Supplementary Note: Sequence variants of a 66-residue minibinder against a GntR family transcriptional regulator

The target was a GntR family transcriptional regulator from Actinomycetes, shown here as a sequence that may be one domain of the full protein. Regulators of this family typically bind DNA through an N-terminal winged helix-turn-helix domain.

Target sequence: MFVLIDPTTVTPVFTQIAESIATQIATGTVATGSRLPAAKELADSLGVNVHTVLRAYQELRDDGQVELRRGRGAVVLGVPTAEGVRVAVAQAAAEAKAAGIPIGTLLALIRKEYES

The site considered here combined the target's N-terminal loop, M1 to T8, with helix residues S20 and Q24 and the stretch E41 to G47. It was largely hydrophobic at F2, V3, L4, I5, L42 and L46, polar at S45, and acidic at D6, E41 and D44. All structures and binding effects described below were computed, not measured.

Starting binder sequence: QEKPVEDMSDEEIRRELLELMKKYIKRNGPNSEFEELYRKVKERKLGSEELGRFSKQALRQLRLFQ

The predicted pose of the binder on its target:
């Protein structure tokens, strides 16, 4: 598992951590059934408060990606995103880029489709 | 025997970072975003602020989670 953050962006640091881990679960880089690092260890490596990492882990739990164990543990529940979904996303991104469609517009279109 | 990241020159950080990123890719398989970051660090195409910010985070993390 490998997490980078940029504290200079508008995205909250805990959101950056949660999205990075969720992406790595979706790609299979972080395996289902594995344990995430202890929140203190990850926080120390990133130079952030441990509460920031705990909040990220709670967000992952609320999305069904991890189970928070008593104490300090987080166990990965999420499975890799199906190949068909990844291929479709790659195709949509390539076509949007070729058409000059901004990323924000693409994300709004995807959200509308997902929620319909 | 590891020198603290704070005491390392930019070239020392870059060299160790490239070595540890290579090992990470070998262990975890190809990842296009991680390989793109590796290429940018190798070719010095990151801006100096971006390189300094992410290189230290990455180096500390790769030293701890190998």
């Amino acid at each position: 598992m490998f997490v980078l953050i940029d504290p200079t962006t508008v995205t909250p640091v805990f959101t950056q951590i949660a999205e990075s881990i969720a992406t790595q679960i979706a790609t299979g880089t972080v395996a289902t059934g594995s344990r995430l690092p202890a929140a203190k260890e990850l926080a120390d490596s990133l130079g952030v408060n441990v509460h920031t990492v705990l909040r990220a882990y709670q967000e992952l739990r609320d999305d069904g990606q991890v189970e928070l164990r008593r104490g300090r543990g987080a166990v990965v529940l999420g499975v890799p995103t199906a190949e068909g979904v990844r291929v479709a996303v790659a195709q949509a991104a390539a076509e949007a880029k070729a058409a000059g469609i901004p990323i924000g517009t693409l994300l709004a279109l995807i959200r509308k489709e997902y929620e319909s | 025997q590891e020198k603290p990241v704070e005491d390392m020159s930019d070239e020392e950080i870059r060299r160790e970072l490239l070595e540890l990123m290579k090992k990470y890719i070998k262990r975890n398989g190809p990842n296009s975003e991680f390989e793109e970051l590796y290429r940018k660090v190798k070719e010095r195409k990151l801006g100096s602020e971006e390189l300094g910010r992410f290189s230290k985070q990455a180096l500390r993390q790769l030293r701890l989670f190998q």

The modelling did not settle on a reliable placement for this starting binder. All mutations were made in the binder, and each variant was compared with the running best at that point.

1. The first variant carried Y24→A in helix 1 with Q57→W and L62→F in helix 3, and it ranked worse than the starting design. The starting sequence was retained. Neither binder had a dependable modelled pose, so no contacts were available to explain the result. The mutations exchanged an aromatic residue for a small one, a polar residue for a large aromatic one, and leucine for a bulkier ring, and their effects could not be separated.

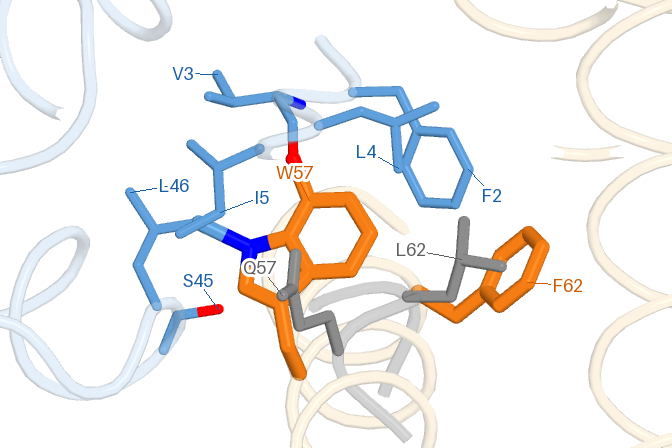
Close-up of Q57→W and L62→F, with the old side chains in gray, the new ones in orange and target residues F2, V3, L4, I5, S45 and L46 in blue. Throughout, dashed lines are the polar contacts of just the one model drawn; the text counts only contacts that most of the models share.

2. The second variant combined F54→K and Q57→W, both in helix 3, and was a poorer predicted binder than the running best. Neither mutation was kept. One replaced an aromatic side chain with a charged one, and the other put tryptophan in place of glutamine. Without a reliable pose before or after, the contacts could not say which was responsible.

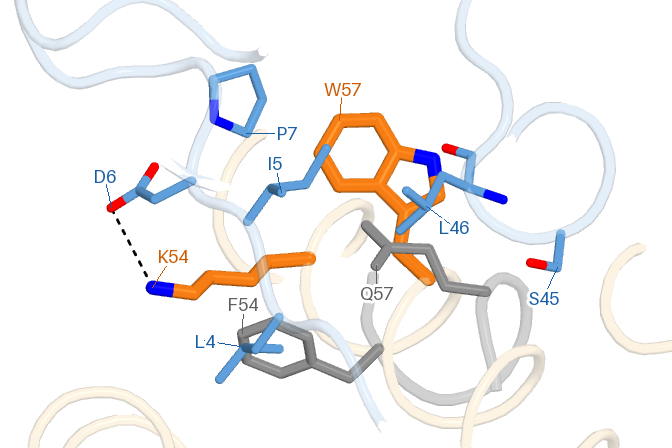
Close-up of Q57→W and F54→K, with target residues L4, I5, D6, P7, S45 and L46.

3. The next variant had a single helix 3 mutation, R53→I, and its predicted affinity was essentially unchanged. The running best stayed as it was. The mutation removed a positive charge and introduced a hydrophobic side chain, but no trustworthy contacts were modelled for either residue. The prediction therefore suggested only that position 53 tolerated the exchange in this background.

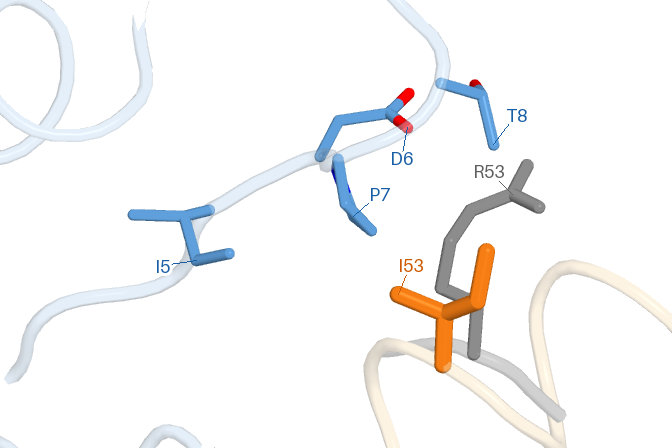
Close-up of R53→I, with target residues I5, D6, P7 and T8.

4. E50→K, again a single mutation in helix 3, outperformed the running best in silico and was carried forward. E50 had no reliably modelled contact, whereas K50 was placed in a salt bridge with target D6. The likely reason is charge: lysine is positive and complements the acidic D6, while glutamate carries the same negative charge as D6.

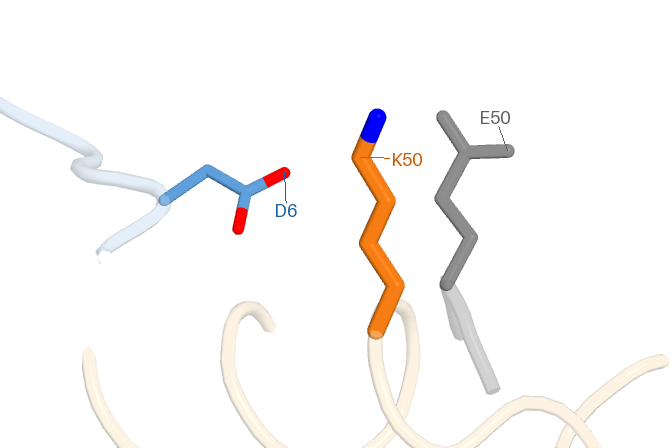
Close-up of E50→K, with target residue D6.

5. A58→V and L64→F, both in helix 3, were then tested together, and the variant was expected to reduce affinity. Both were dropped. In the running best, A58 lay against target F2 and L64 against target E41. The variant no longer had a reliable pose, so both contacts were lost from the prediction. The larger aromatic ring at position 64 may have suited the charged E41 less well, but the pairing leaves the contribution of each mutation open.

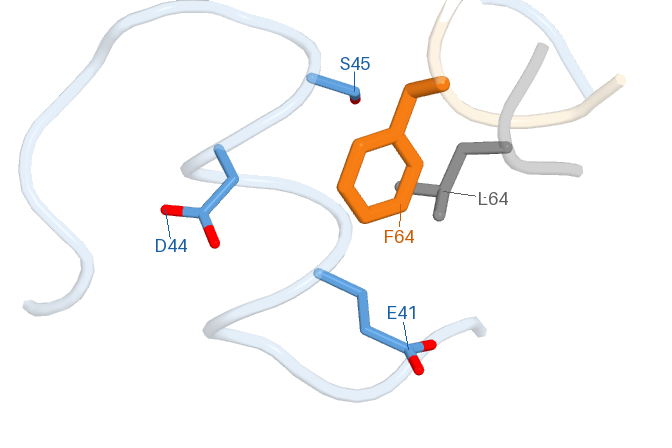
Close-up of L64→F, with target residues E41, D44 and S45.

6. This variant joined K22→D in helix 1 to R53→I and F65→L in helix 3, and it ranked better than the running best. All three mutations were carried forward. Position 22 had no steady target contact before or after. R53 had formed a salt bridge with target D6 and touched P7; I53 kept only the P7 contact. F65 had rested on target P37, E41 and L42, whereas L65 moved to F2. Elsewhere, N31 reached F2, E33 reached Q24, and K50 packed against D6. The gain may reflect the added hydrophobic contact at F2, but it belongs to the set and not to any one mutation.

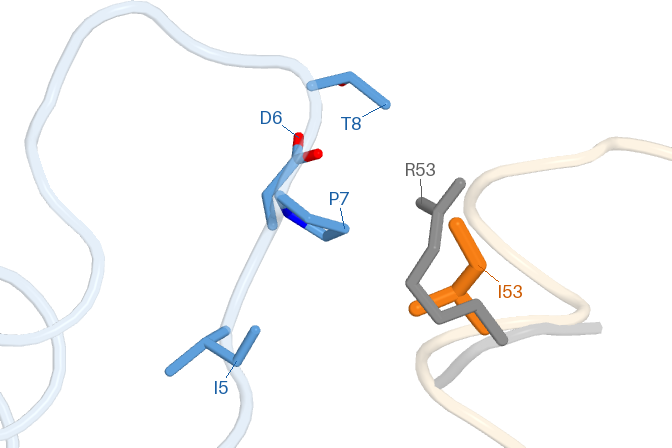
Close-up of R53→I, with target residues I5, D6, P7 and T8.

7. F34→Y, a single mutation in a binder loop, lowered the predicted affinity, and F34 was retained. Both side chains packed against target F2. With tyrosine, however, Y24 and N31 lost their contacts with F2 and E33 lost its contact with Q24, while A58 gained one with F2. The added hydroxyl makes tyrosine more polar than phenylalanine, which may have suited the hydrophobic F2 less well.

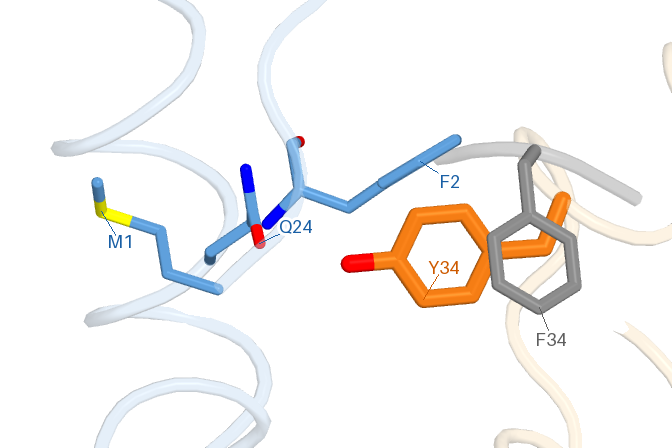
Close-up of F34→Y, with target residues M1, F2 and Q24.

8. A58→P in helix 3 was tested alone and ranked far worse than the running best, so A58 remained. The alanine had made only marginal contact with target L4, too little to account for so large a predicted drop. The variant also lost its reliable pose. Proline commonly disrupts helices, and that is the more plausible explanation.

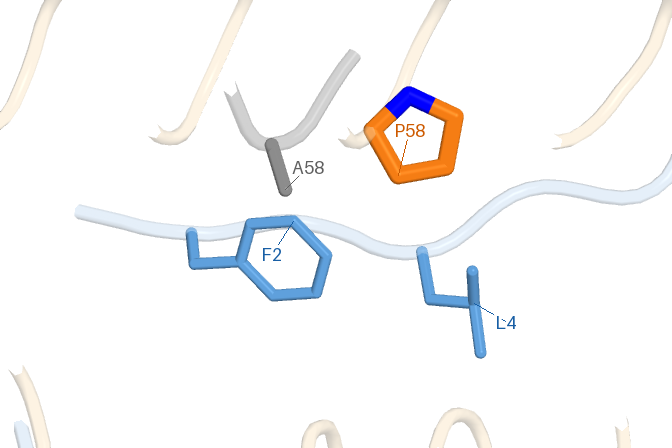
Close-up of A58→P, with target residues F2 and L4.

9. F54→Q and L65→M, both in helix 3, gave a better predicted binder than the running best, and both were carried forward. F54 had packed on target L4, I5 and D6. Q54 kept L4 and formed a hydrogen bond to the backbone of I5. M65 stayed on F2, as L65 had. L37 also reached L4, E49 reached T8, and Q57 hydrogen-bonded to the backbone of L46, although the K50 salt bridge with D6 was no longer modelled. The polar glutamine side chain could engage the target backbone in a way phenylalanine cannot, which may have helped, but the pair was not separated.

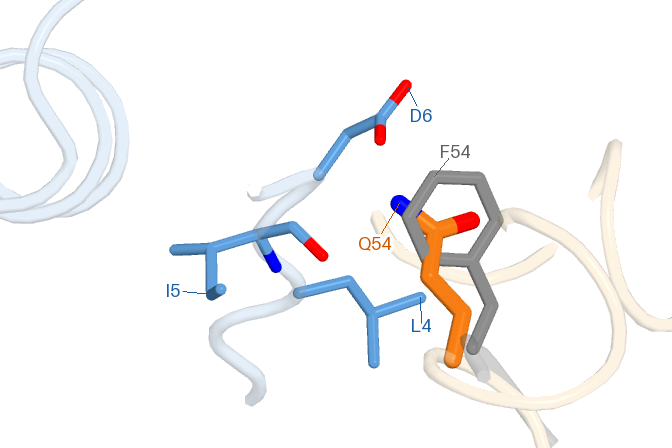
Close-up of F54→Q, with target residues L4, I5 and D6.

10. F34→Y in the loop and M65→L in helix 3 were introduced together, and the variant underperformed the running best in silico. F34 and M65 were kept. All four side chains, old and new, packed on target F2, so the listed contacts did not distinguish the designs. The tyrosine hydroxyl again offers a possible reason, consistent with the single-mutation result at position 34, but a contribution from leucine could not be excluded.

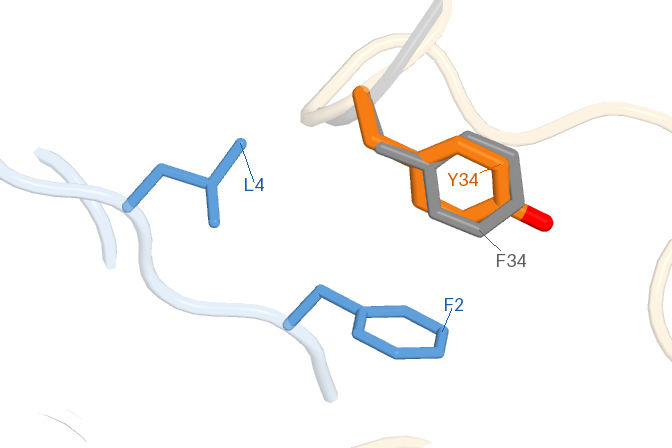
Close-up of F34→Y, with target residues F2 and L4.

11. The next variant combined E2→P near the binder's N-terminus with A58→L in helix 3, and its predicted affinity increased. Both mutations were carried forward. Position 2 had no steady target contact in either design. A58 had only grazed target L4, whereas L58 packed on F2. Q61 gained a hydrogen bond to S45 but lost its packing on F2, and L37 lost L4. Leucine's larger hydrophobic side chain probably suited F2 better than alanine, although E2→P was not tested separately.

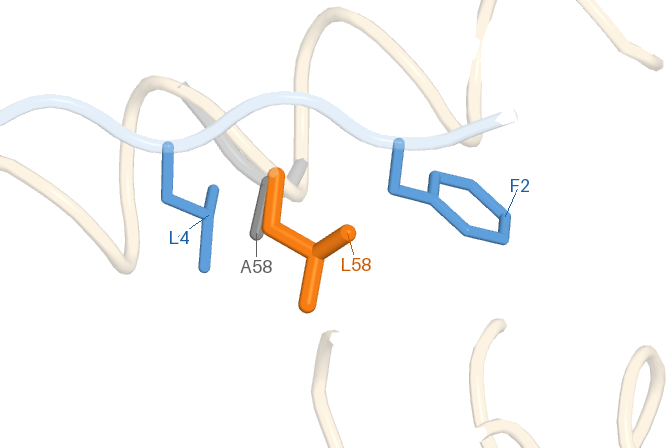
Close-up of A58→L, with target residues F2 and L4.

12. F34→M and K45→E, both in loops, produced a variant that ranked worse than the running best, and neither was kept. M34 still packed on target F2, and position 45 had no steady target contact before or after. L37 regained L4 and Q61 regained F2, but N31 lost F2 and E33 lost Q24. Methionine is hydrophobic but lacks an aromatic ring, which may have mattered beside F2. The charge reversal at position 45 remained a possible contributor.

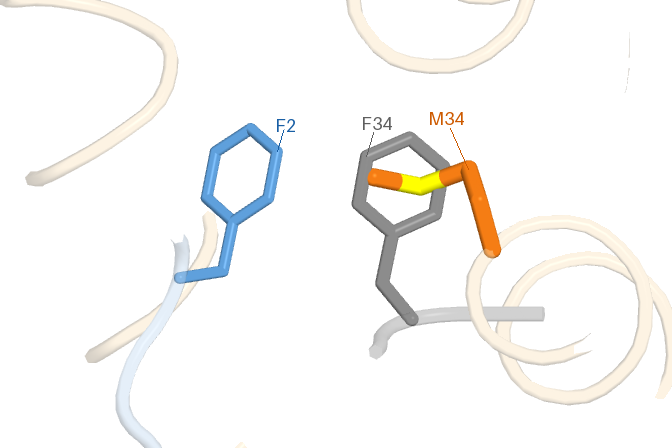
Close-up of F34→M, with target residue F2.

13. E33→Y in the loop was combined with Q54→T and Q61→L in helix 3, and the variant was a far poorer predicted binder. The running best was unchanged. E33 had packed on target Q24 and Q54 on L4, while Q61 had hydrogen-bonded to S45 and to the backbone of V3. No reliable pose remained after the mutations. Leucine's side chain cannot form the hydrogen bonds made by Q61, a plausible part of the loss, but the three effects were not isolated.

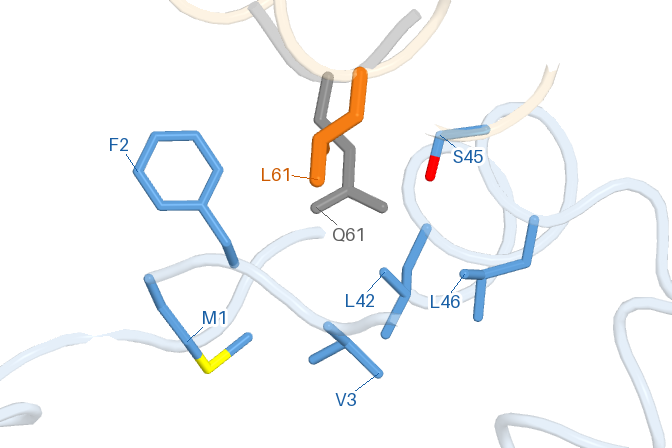
Close-up of Q61→L, with the variant laid onto the earlier design's pose and target residues M1, F2, V3, L42, S45 and L46.

14. F34→M in the loop and L51→V in helix 3 together caused a large decrease in predicted affinity, and both were discarded. M34 still packed on target F2, Q61 gained a contact there, and N31 lost one. Position 51 had no steady target contact in either design. These modest changes did not explain the size of the drop, nor did they show which mutation caused it.

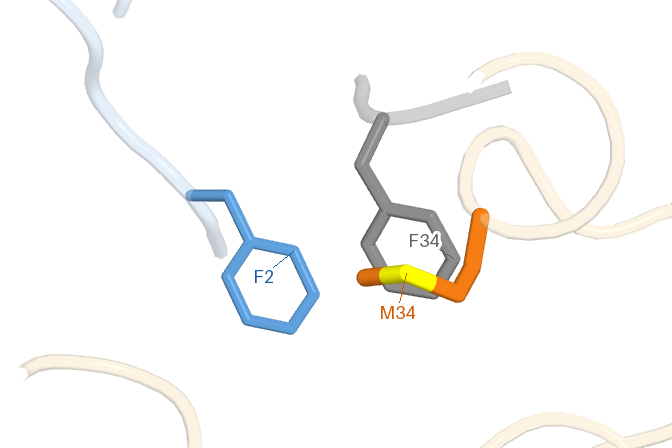
Close-up of F34→M, with the old binder laid onto the new pose and target residue F2.

15. This variant carried F34→K in the loop, L37→N in helix 2 and L58→Y in helix 3, and it ranked far worse than the running best, which was retained. F34 and L58 had both packed on target F2, and L37 had made slight contact with L4. None of these contacts survived in a reliable pose. All three replacements were more polar than the originals, a likely disadvantage beside hydrophobic F2 and L4, though their shares were unresolved.

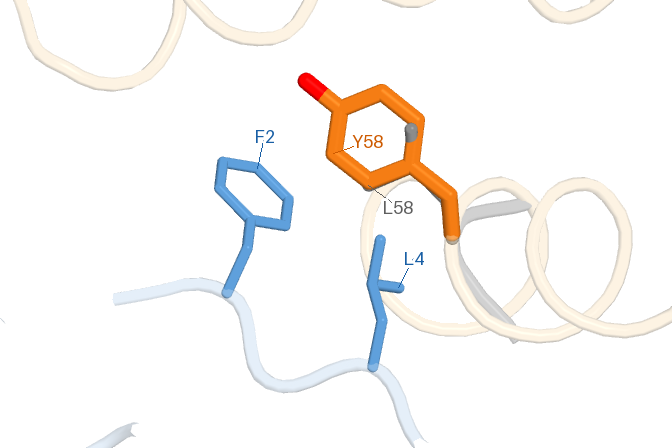
Close-up of L58→Y, with target residues F2 and L4.

16. F34→Y in the loop and L58→Q in helix 3 were tested as a pair and were expected to reduce affinity strongly. Neither was kept. Both original residues had packed on target F2, and the variant had no dependable pose. Replacing leucine with polar glutamine probably weakened the hydrophobic contact with F2, but F34→Y was present too.

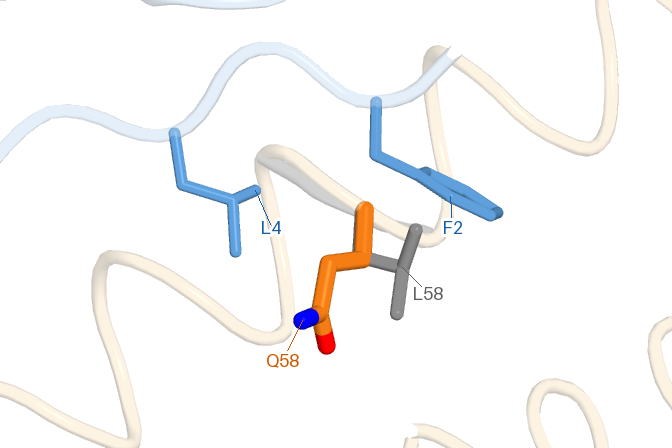
Close-up of L58→Q, with target residues F2 and L4.

17. E49→Q and Q61→F, both in helix 3, gave a variant that fell far below the running best in silico, and the original residues stayed. E49 had packed on target T8. Q61 had packed on S45, with hydrogen bonds to S45 and to the backbone of V3. The variant's pose was unreliable. Phenylalanine's side chain cannot replace those hydrogen bonds, which may explain part of the loss, while the effect of E49→Q was not isolated.

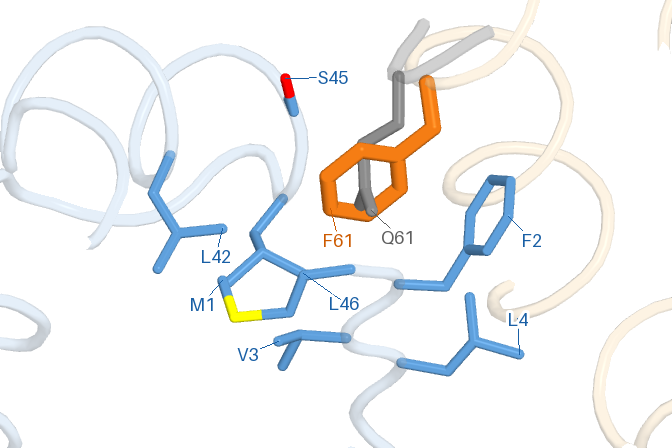
Close-up of Q61→F, with target residues M1, F2, V3, L4, L42, S45 and L46.

18. E43→A, a single mutation in helix 2, left the predicted affinity about the same, and E43 was retained. Neither side chain had a steady target contact. Q61 gained packing on target F2, but this brought no clear predicted benefit. The near-neutral result fits a position away from the interface.

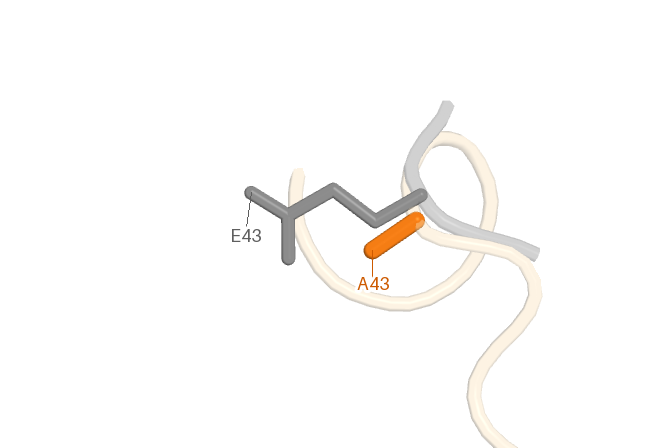
Close-up of E43→A, with no target residue close enough to be drawn.

The overall best design was the variant of paragraph 11. It ranked far better than the starting design and had a confidently predicted interface.

Final binder sequence: QPKPVEDMSDEEIRRELLELMDKYIKRNGPNSEFEELYRKVKERKLGSEKLGIQSKQLLRQLRLMQ

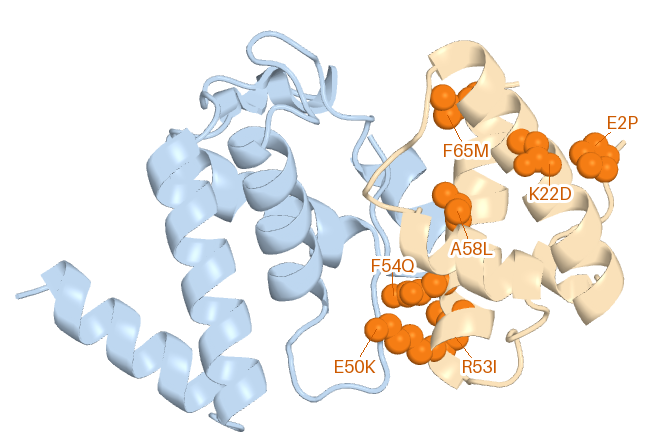
The whole final complex, with the target in pale blue, the binder in pale orange and side chains that differ from the start shown as orange spheres.

The predictions favored a binder that surrounds target F2 with hydrophobic side chains and meets the neighboring polar groups with matching chemistry. In the final model, Y24, N31, F34, L58, L62 and M65 all packed on F2. Position 34 favored phenylalanine: tyrosine ranked worse alone, and methionine and lysine appeared only in losing combinations. Position 58 favored leucine, although its gain came alongside E2→P. Proline there should be avoided, and valine, tyrosine and glutamine also fared poorly in combinations. Leucine and methionine at position 65 each arrived in improved sets, so the preference between them remains uncertain.

Polar contacts were predicted to matter along helix 3. Glutamine appeared suitable at position 61, where it reached S45 and the V3 backbone; leucine and phenylalanine occurred only in much poorer combinations. Q54 contacted L4, and Q57 bonded to the I5 backbone. Lysine and threonine at 54, and tryptophan at 57, were present only in losing variants, none of which isolated them. Lysine at position 50 had the clearest support, since E50→K improved the prediction alone, consistent with a positive charge facing D6. Isoleucine at position 53 contacted P7 but was neutral when tested alone. Mutations that leave these contacts intact still need checking, because the contacts did not explain every predicted loss.